The binder, an antibody Fv, covers a surface of bacterial thioredoxin where an exposed tryptophan and proline sit beside the active-site cysteines, bordered by loops and charged side chains. All complexes here are modeled and all outcomes predicted, with nothing measured.

Target: MIDVKDMDEYLGLIKSSKAVCALFTAQWCPDCQALKPIMPDLEEEYKEVCDFISLDRDAFIDLCQEKDIYGIPSFIVFQDGLELGRFVSKDAKTKAEIDAFLKKTLKI

Starting design: VH: QVQLVQSGAEVKKPGSSVKVSCKASGGSISRQVISWVRQAPGQGLEWMGWILPFYDATNYAQKFQGRVIITADESSNTAYMELNSLKSEDTAVYYCAKARDPDDDDYDNETYFAFDIWGQGTMVTVSS VL: DIVLTQTPLSLPVSLGDQASISCRSSQSLLPYNAELFLHWYLQKPGQSPKLLIYKGSNRASGVPDRFSGSGSGTDFTLKISRVEAEDLGVYFCSQVQDDATVTFGAGTKLELK

Predicted complex (target, then binder):
């Protein structure tokens, strides 16, 4: 998973013709810590249809405000620079819920 | 309103283990960050670790890594802290604490570490 | 690791005095909004700690308005505009680190002269 460093990298990555799932996260966040062990399995399961990138919420706070990402961890799927779907909520997210979101959003 | 009630005082020998319970009422701990904090006599507060029961996810202070085990039983709404290989310097009052809930209108992850509800404390004495 | 340095360690006061307690972190967790992770507690003798101020300046439920928190970056202050007898005890600050661990300051004892 690519850790995005700045806005230029973000903008370049989301323009991919292959779908890109952006994870908004922070190291201090317990719910984000709880997702770390399951992310490798998700990346492997979806590797043929989706790449994964991560954005630090605090480094990208202006982007998060612009896109109304008010909680972490949160997911947005892009393709060709367009948002296909999002999973943004105050609730903790399970692997099963993330699987369901990805399948629905990627139409698989 | 959430309340945390801890198990009673314990006297232990060096080299043994202690397991302190923290039973919650008035709300579920499932999606709550529950921390354990200790205080040696006459000393300050020392954070030991947290559990997020829904994920069975834990994080421990480096000082206690390998000696502390924090668990939760969601069916009894109870968190536990087990400290192994006890030494006399582990003599302290042990607290469980719950982080403040996020506001409904704001997703306020930053409150995970604002401990607004504390147990009454459990004195653990380690002596020969 | 972040070290929280509280000053003074002991603050003798008379009732009605204004009191000011400092908490300085060895580094800022964030380049901005570090106060969001800085919290204050009061521990009265024989009691569990109680949350006073969270996220730098927000008073917890039931905390009188004579308590105020301020600061940013690495320097944070708790003020009591007029000390009352129930305010005596030990004040602790806390901050989260970038590995989701917590640290406390050593405490400031507010006590009568």
């Amino acid at each position: 998973m690519i850790d995005v460093k700045d806005m230029d990298e973000y903008l370049g990555l989301i323009k991919s013709s292959k779908a890109v799932c952006a994870l908004f996260t922070a190291q201090w966040c317990p719910d984000c810590q709880a997702l770390k062990p399951i992310m490798p399995d998700l990346e492997e399961e979806y590797k043929e249809v989706c790449d994964f990138i991560s954005l630090d919420r605090d480094a990208f706070i202006d982007l998060c405000q612009e896109k109304d990402i008010y909680g972490i961890p949160s997911f947005i799927v892009f393709q060709d620079g367009l948002e296909l779907g999002r999973f943004v909520s105050k609730d903790a997210k399970t692997k099963a819920e993330i699987d369901a979101f990805l399948k629905k959003t990627l139409k698989i | 309103q959430v309340q945390l009630v801890q198990s009673g005082a314990e006297v232990k020998k060096p080299g043994s283990s202690v397991k302190v319970s923290c039973k919650a009422s008035g709300g579920s701990i499932s999606r709550q960050v529950i921390s354990w904090v200790r205080q040696a006599p006459g000393q300050g507060l020392e954070w030991m670790g947290w559990i997020l029961p829904f994920y069975d996810a834990t994080n421990y202070a480096q000082k206690f890594q390998g000696r502390v085990i924090i668990t939760a039983d969601e069916s009894s709404n109870t968190a536990y802290m087990e400290l192994n290989s006890l030494k006399s310097e582990d003599t302290a009052v042990y607290y469980c604490a719950k982080a403040r809930d996020p506001d409904d209108d704001d997703y306020d992850n930053e409150t995970y570490f604002a401990f607004d509800i504390w147990g009454q404390g459990t004195m653990v004495t380690v002596s020969s | 690791d972040i070290v929280l340095t509280q000053t003074p360690l002991s603050l003798p006061v008379s009732l009605g005095d204004q009191a000011s307690i400092s908490c300085r972190s060895s580094q800022s967790l964030l380049p901005y909004n570090a106060e969001l992770f800085l919290h204050w507690y009061l521990q009265k003798p024989g009691q569990s700690p109680k949350l006073l101020i969270y996220k730098g300046s927000n008073r917890a439920s039931g905390v009188p308005d004579r308590f105020s928190g301020s600061g940013s970056g690495t320097d944070f202050t708790l003020k009591i505009s007029r000390v009352e007898a129930e305010d005596l005890g030990v004040y602790f600050c806390s901050q989260v680190q970038d590995d989701a661990t917590v640290t406390f300051g050593a405490g400031t004892k507010l006590e009568l002269k």

Residues are numbered sequentially along each chain, not by an antibody scheme.

## Heavy 55 and 107

What happens when heavy Y55->K in CDR-H2 is paired with heavy Y107->F in CDR-H3? The variant is predicted to bind more weakly than the start. Heavy Y55 lies against target A34, A92 and K93 and hydrogen-bonds to the K93 backbone, whereas lysine keeps only A34. Heavy F107 extends its contact from target Y70 to C64, Q65 and I69. Losing the ring at heavy 55 may outweigh that gain, though neither mutation is tested alone.

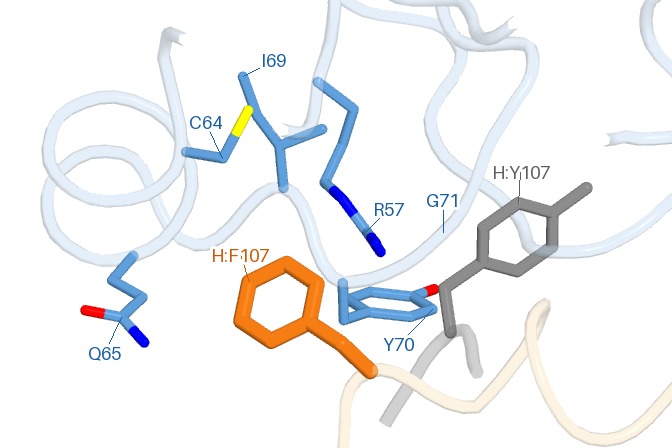
Heavy Y107->F near target C64, Q65, I69 and Y70, with the old side chain gray, the new one orange and target residues blue. Each close-up shows one of several predicted models, with close polar atoms joined by dashes; the description keeps to bonds found in a majority of the models.

## Heavy 50

How does heavy W50->A, in CDR-H2, fare? Predicted affinity is much lower. Tryptophan covers target P30 and Q33, and with alanine the model cannot place the binder reliably. A methyl group probably cannot replace that broad ring against the proline.

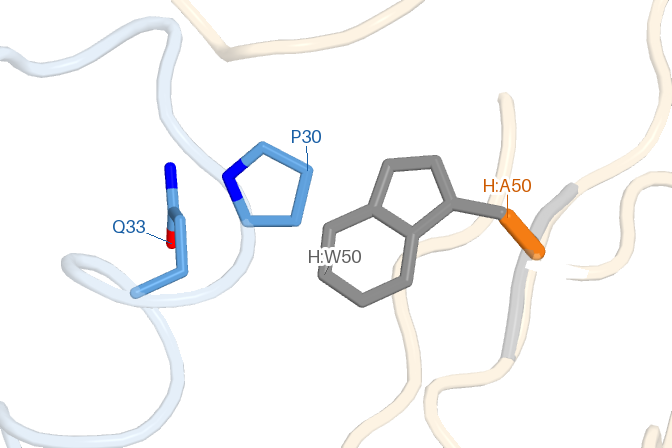
Heavy W50->A, laid onto the earlier pose, beside target P30 and Q33.

## Heavy 52 and light 37

What about heavy L52->I with light F37->I? The calculation strongly disfavors them. Heavy L52 rests on target D31 and light F37 on target W28, but the variant has no dependable modeled complex. Altered branching or the lost aromatic ring could be responsible.

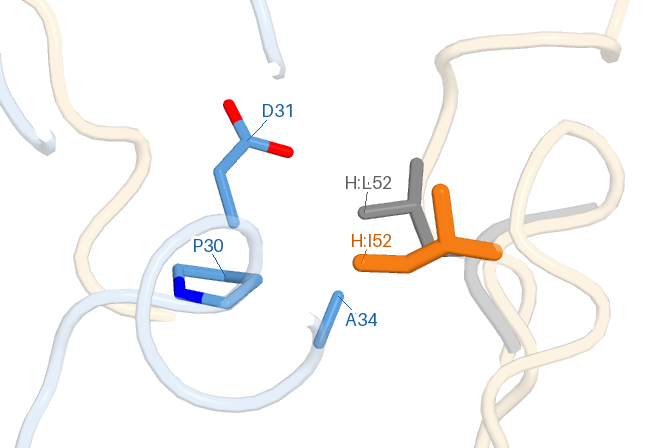
Heavy L52->I near target P30, D31 and A34.

## Heavy 112

What does heavy Y112->W do in CDR-H3? It is predicted to be harmful. Tryptophan still meets target P30 and D31 and adds C29, but loses tyrosine's hydrogen bond to D31. Heavy N109 and F113 also stop packing against target I72 and W28, respectively, suggesting that the larger ring disturbs its loop.

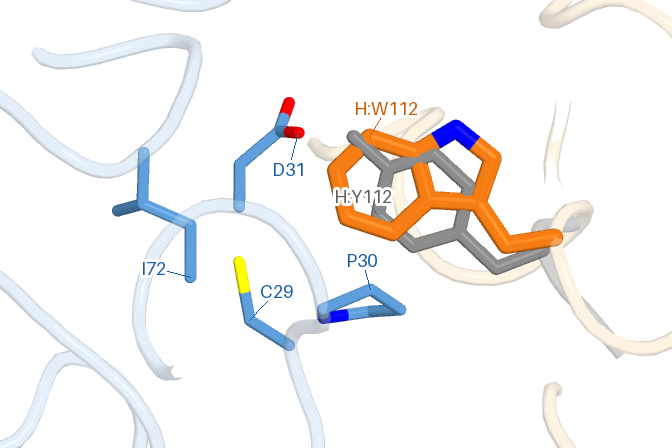
Heavy Y112->W with target C29, P30, D31 and I72.

## Light 96

How does light V96->F, in CDR-L3, compare? It is predicted to bind far more weakly. Valine only grazes target W28, while phenylalanine presses against it. However, heavy Y55 loses its packing with target K93, and heavy A57 with target A34. The added bulk may shift the whole binder.

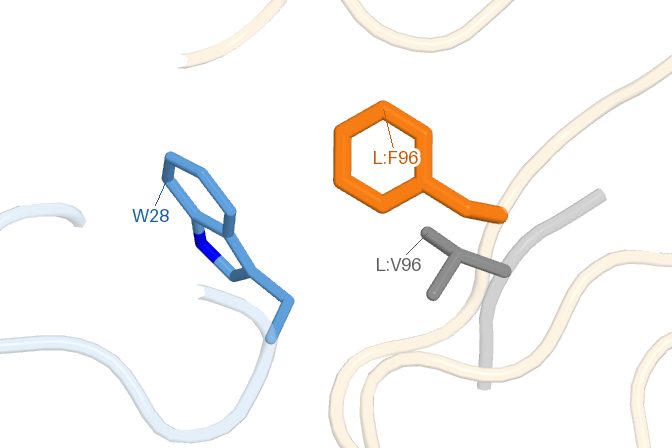
Light V96->F beside target W28.

## Heavy 57 and 116

What follows from heavy A57->S and D116->A? The pair is predicted to bind more tightly and becomes the best design so far. Serine keeps alanine's contact with target A34, and heavy 116 has no lasting target contact either way. Elsewhere, heavy R31 gains a salt bridge to target E97, while some aromatic packing disappears. The bridge may help, but the contacts cannot assign credit to either mutation.

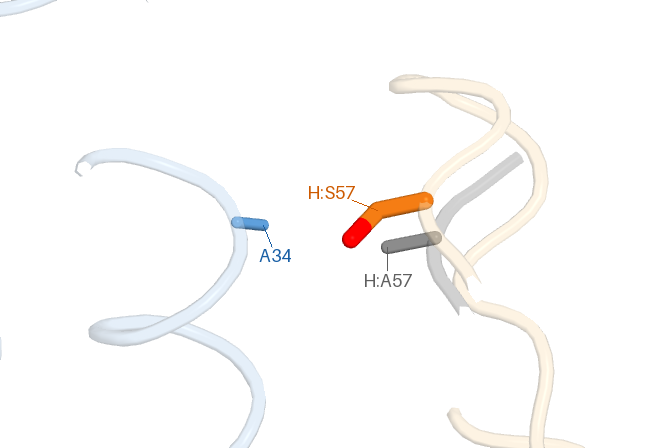
Heavy A57->S beside target A34.

## Light 32

What is the effect of light Y32->E in CDR-L1? It is predicted to be harmless, but brings no gain and is not kept. Tyrosine hydrogen-bonds to the backbone of target D58, while glutamate makes no persistent contact. That bond apparently contributes little.

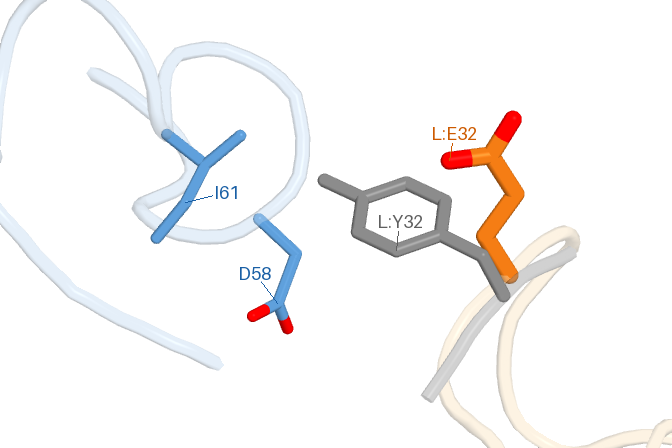
Light Y32->E near target D58 and I61.

## Heavy 110

And heavy E110->G, in CDR-H3? Predicted affinity falls below that of the best design so far. Glutamate lies against target W28 and pairs its negative charge with target R57. Glycine merely brushes W28, and the bridge from heavy R31 to target E97 also goes. New tyrosine contacts elsewhere seem unable to compensate.

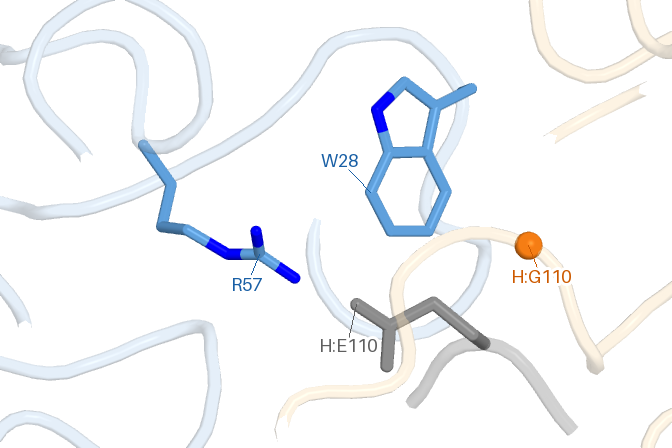
Heavy E110->G with target W28 and R57.

## Heavy 109 and 112

How do heavy N109->P and Y112->F perform together? The calculation disfavors them. Heavy N109 hydrogen-bonds to the backbones of target I72 and K90, and heavy Y112 to target D31 and the K90 backbone. The replacements still pack nearby, but their side chains cannot form these bonds, a plausible reason for the decline.

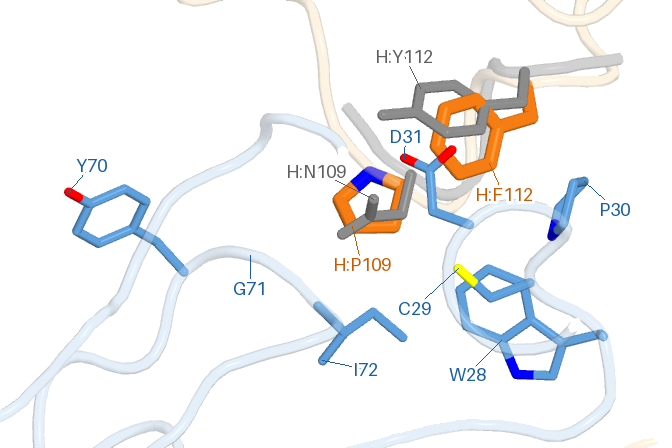
Heavy N109->P and Y112->F among target W28, C29, P30, D31, G71 and I72.

## Light 30 and 98

What comes of light L30->Y with light D98->P? Predicted affinity is about the same, and neither is carried forward. Light 30 gives up target D58 and only skims W28. Light 98, previously a marginal contact, gains a backbone hydrogen bond with target W28, while light V96 loses its packing there. Gains and losses may cancel.

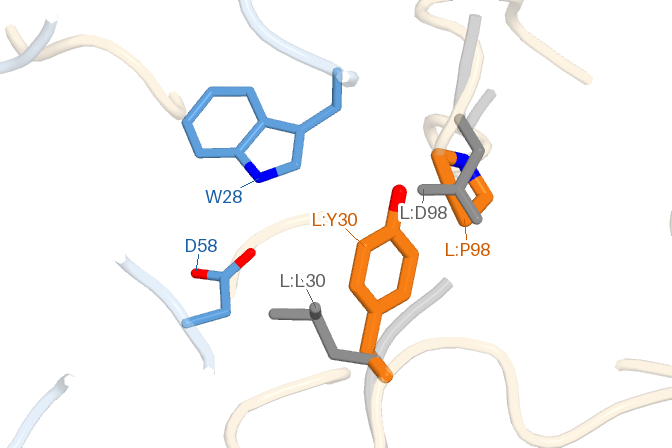
Light L30->Y and D98->P near target W28 and D58.

## Heavy 108

What does heavy D108->N change in CDR-H3? It is predicted to be helpful, giving a new best design so far. Both side chains only brush target K90, so local contacts do not explain the gain. Heavy N109 adds target C29, and heavy Y55 moves its backbone hydrogen bond from target K93 to A92, although heavy R31 loses its bridge. Removing a charge may let this very acidic loop settle differently.

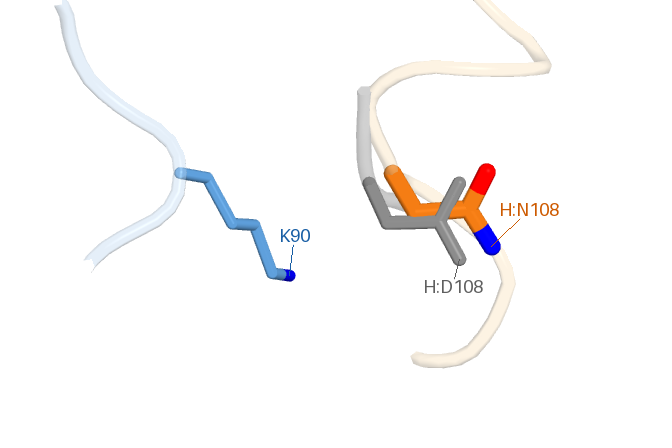
Heavy D108->N near target K90.

## Heavy 54 and 109

How do heavy F54->N and N109->F compare? The variant is predicted to bind much more weakly. Heavy 54 goes from packing against target T94 to scarcely reaching it. Heavy F109 meets target W28, R57, Y70 and G71, but forfeits asparagine's hydrogen bonds to the I72 and K90 backbones. Either loss could matter.

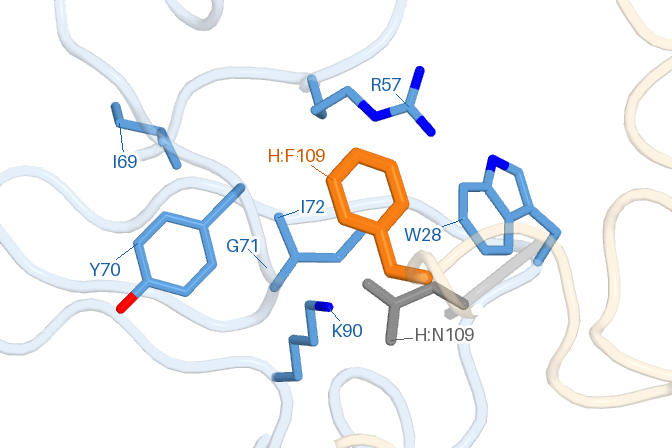
Heavy N109->F among target W28, R57, Y70, G71, I72 and K90.

## Heavy 112 and light 98

What results from heavy Y112->Q with light D98->G? The calculation favors the pair, and both are kept. Glutamine retains packing with target P30 and the hydrogen bond to D31, though not the bond to K90. Light 98 remains marginal, and heavy R31 regains its bridge to target E97. Unlike tryptophan and phenylalanine, glutamine preserves the D31 bond, which may matter more than a ring, although the glycine could also contribute.

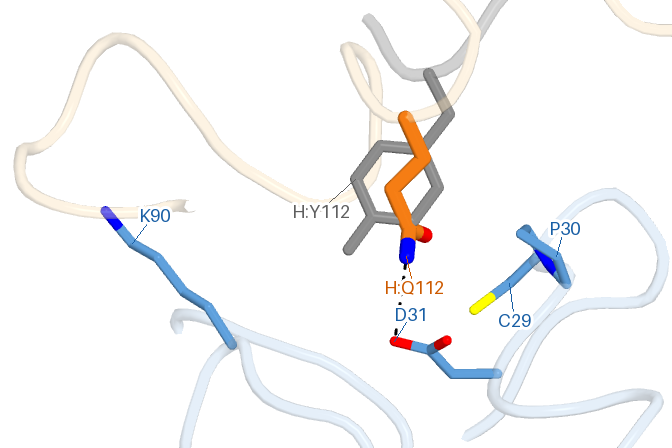
Heavy Y112->Q with target C29, P30, D31 and K90.

## Heavy 55

What does heavy Y55->F do? It is predicted to be neutral and is not adopted. Tyrosine's hydrogen bonds to the target K93 and K95 backbones give way to packing with A92, K93 and T94, while A34 stays covered. Considering the earlier lysine variant, the ring seems more important than its hydroxyl.

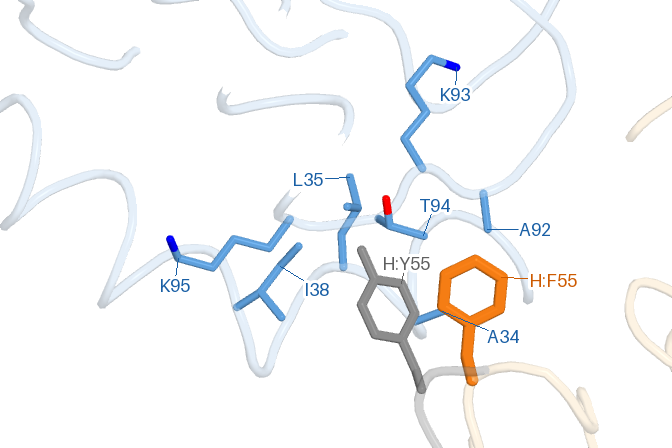
Heavy Y55->F near target A34, I38, A92, K93, T94 and K95.

## What the predictions favor

The best design overall carries heavy A57->S, D108->N, Y112->Q and D116->A, plus light D98->G. It is predicted to bind far more tightly than the start, with a confidently modeled interface.

Final design: VH: QVQLVQSGAEVKKPGSSVKVSCKASGGSISRQVISWVRQAPGQGLEWMGWILPFYDSTNYAQKFQGRVIITADESSNTAYMELNSLKSEDTAVYYCAKARDPDDDDYNNETQFAFAIWGQGTMVTVSS VL: DIVLTQTPLSLPVSLGDQASISCRSSQSLLPYNAELFLHWYLQKPGQSPKLLIYKGSNRASGVPDRFSGSGSGTDFTLKISRVEAEDLGVYFCSQVQGDATVTFGAGTKLELK

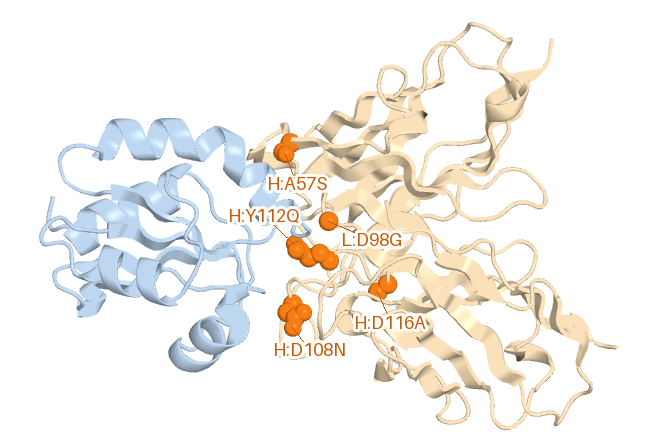
The final complex, with the target pale blue, the binder pale orange and side chains that differ from the start as orange spheres.

The predictions favor covering target P30 with a large aromatic at heavy 50, and surrounding target W28 with light F37 and a compact residue at light 96. They favor an acid at heavy 110 facing target R57, and neutral asparagine at heavy 108. Paired mutations suggest, less firmly, rings at heavy 54 and 55, asparagine at heavy 109 for the target I72 backbone, and a hydrogen-bond donor such as glutamine at heavy 112 for target D31.

Light 32 and the hydroxyl of heavy Y55 appear more forgiving. The calculations argue against stripping down heavy 50 or 110, crowding target W28, and trading the hydrogen bonds of heavy 109 and 112 for nonpolar packing.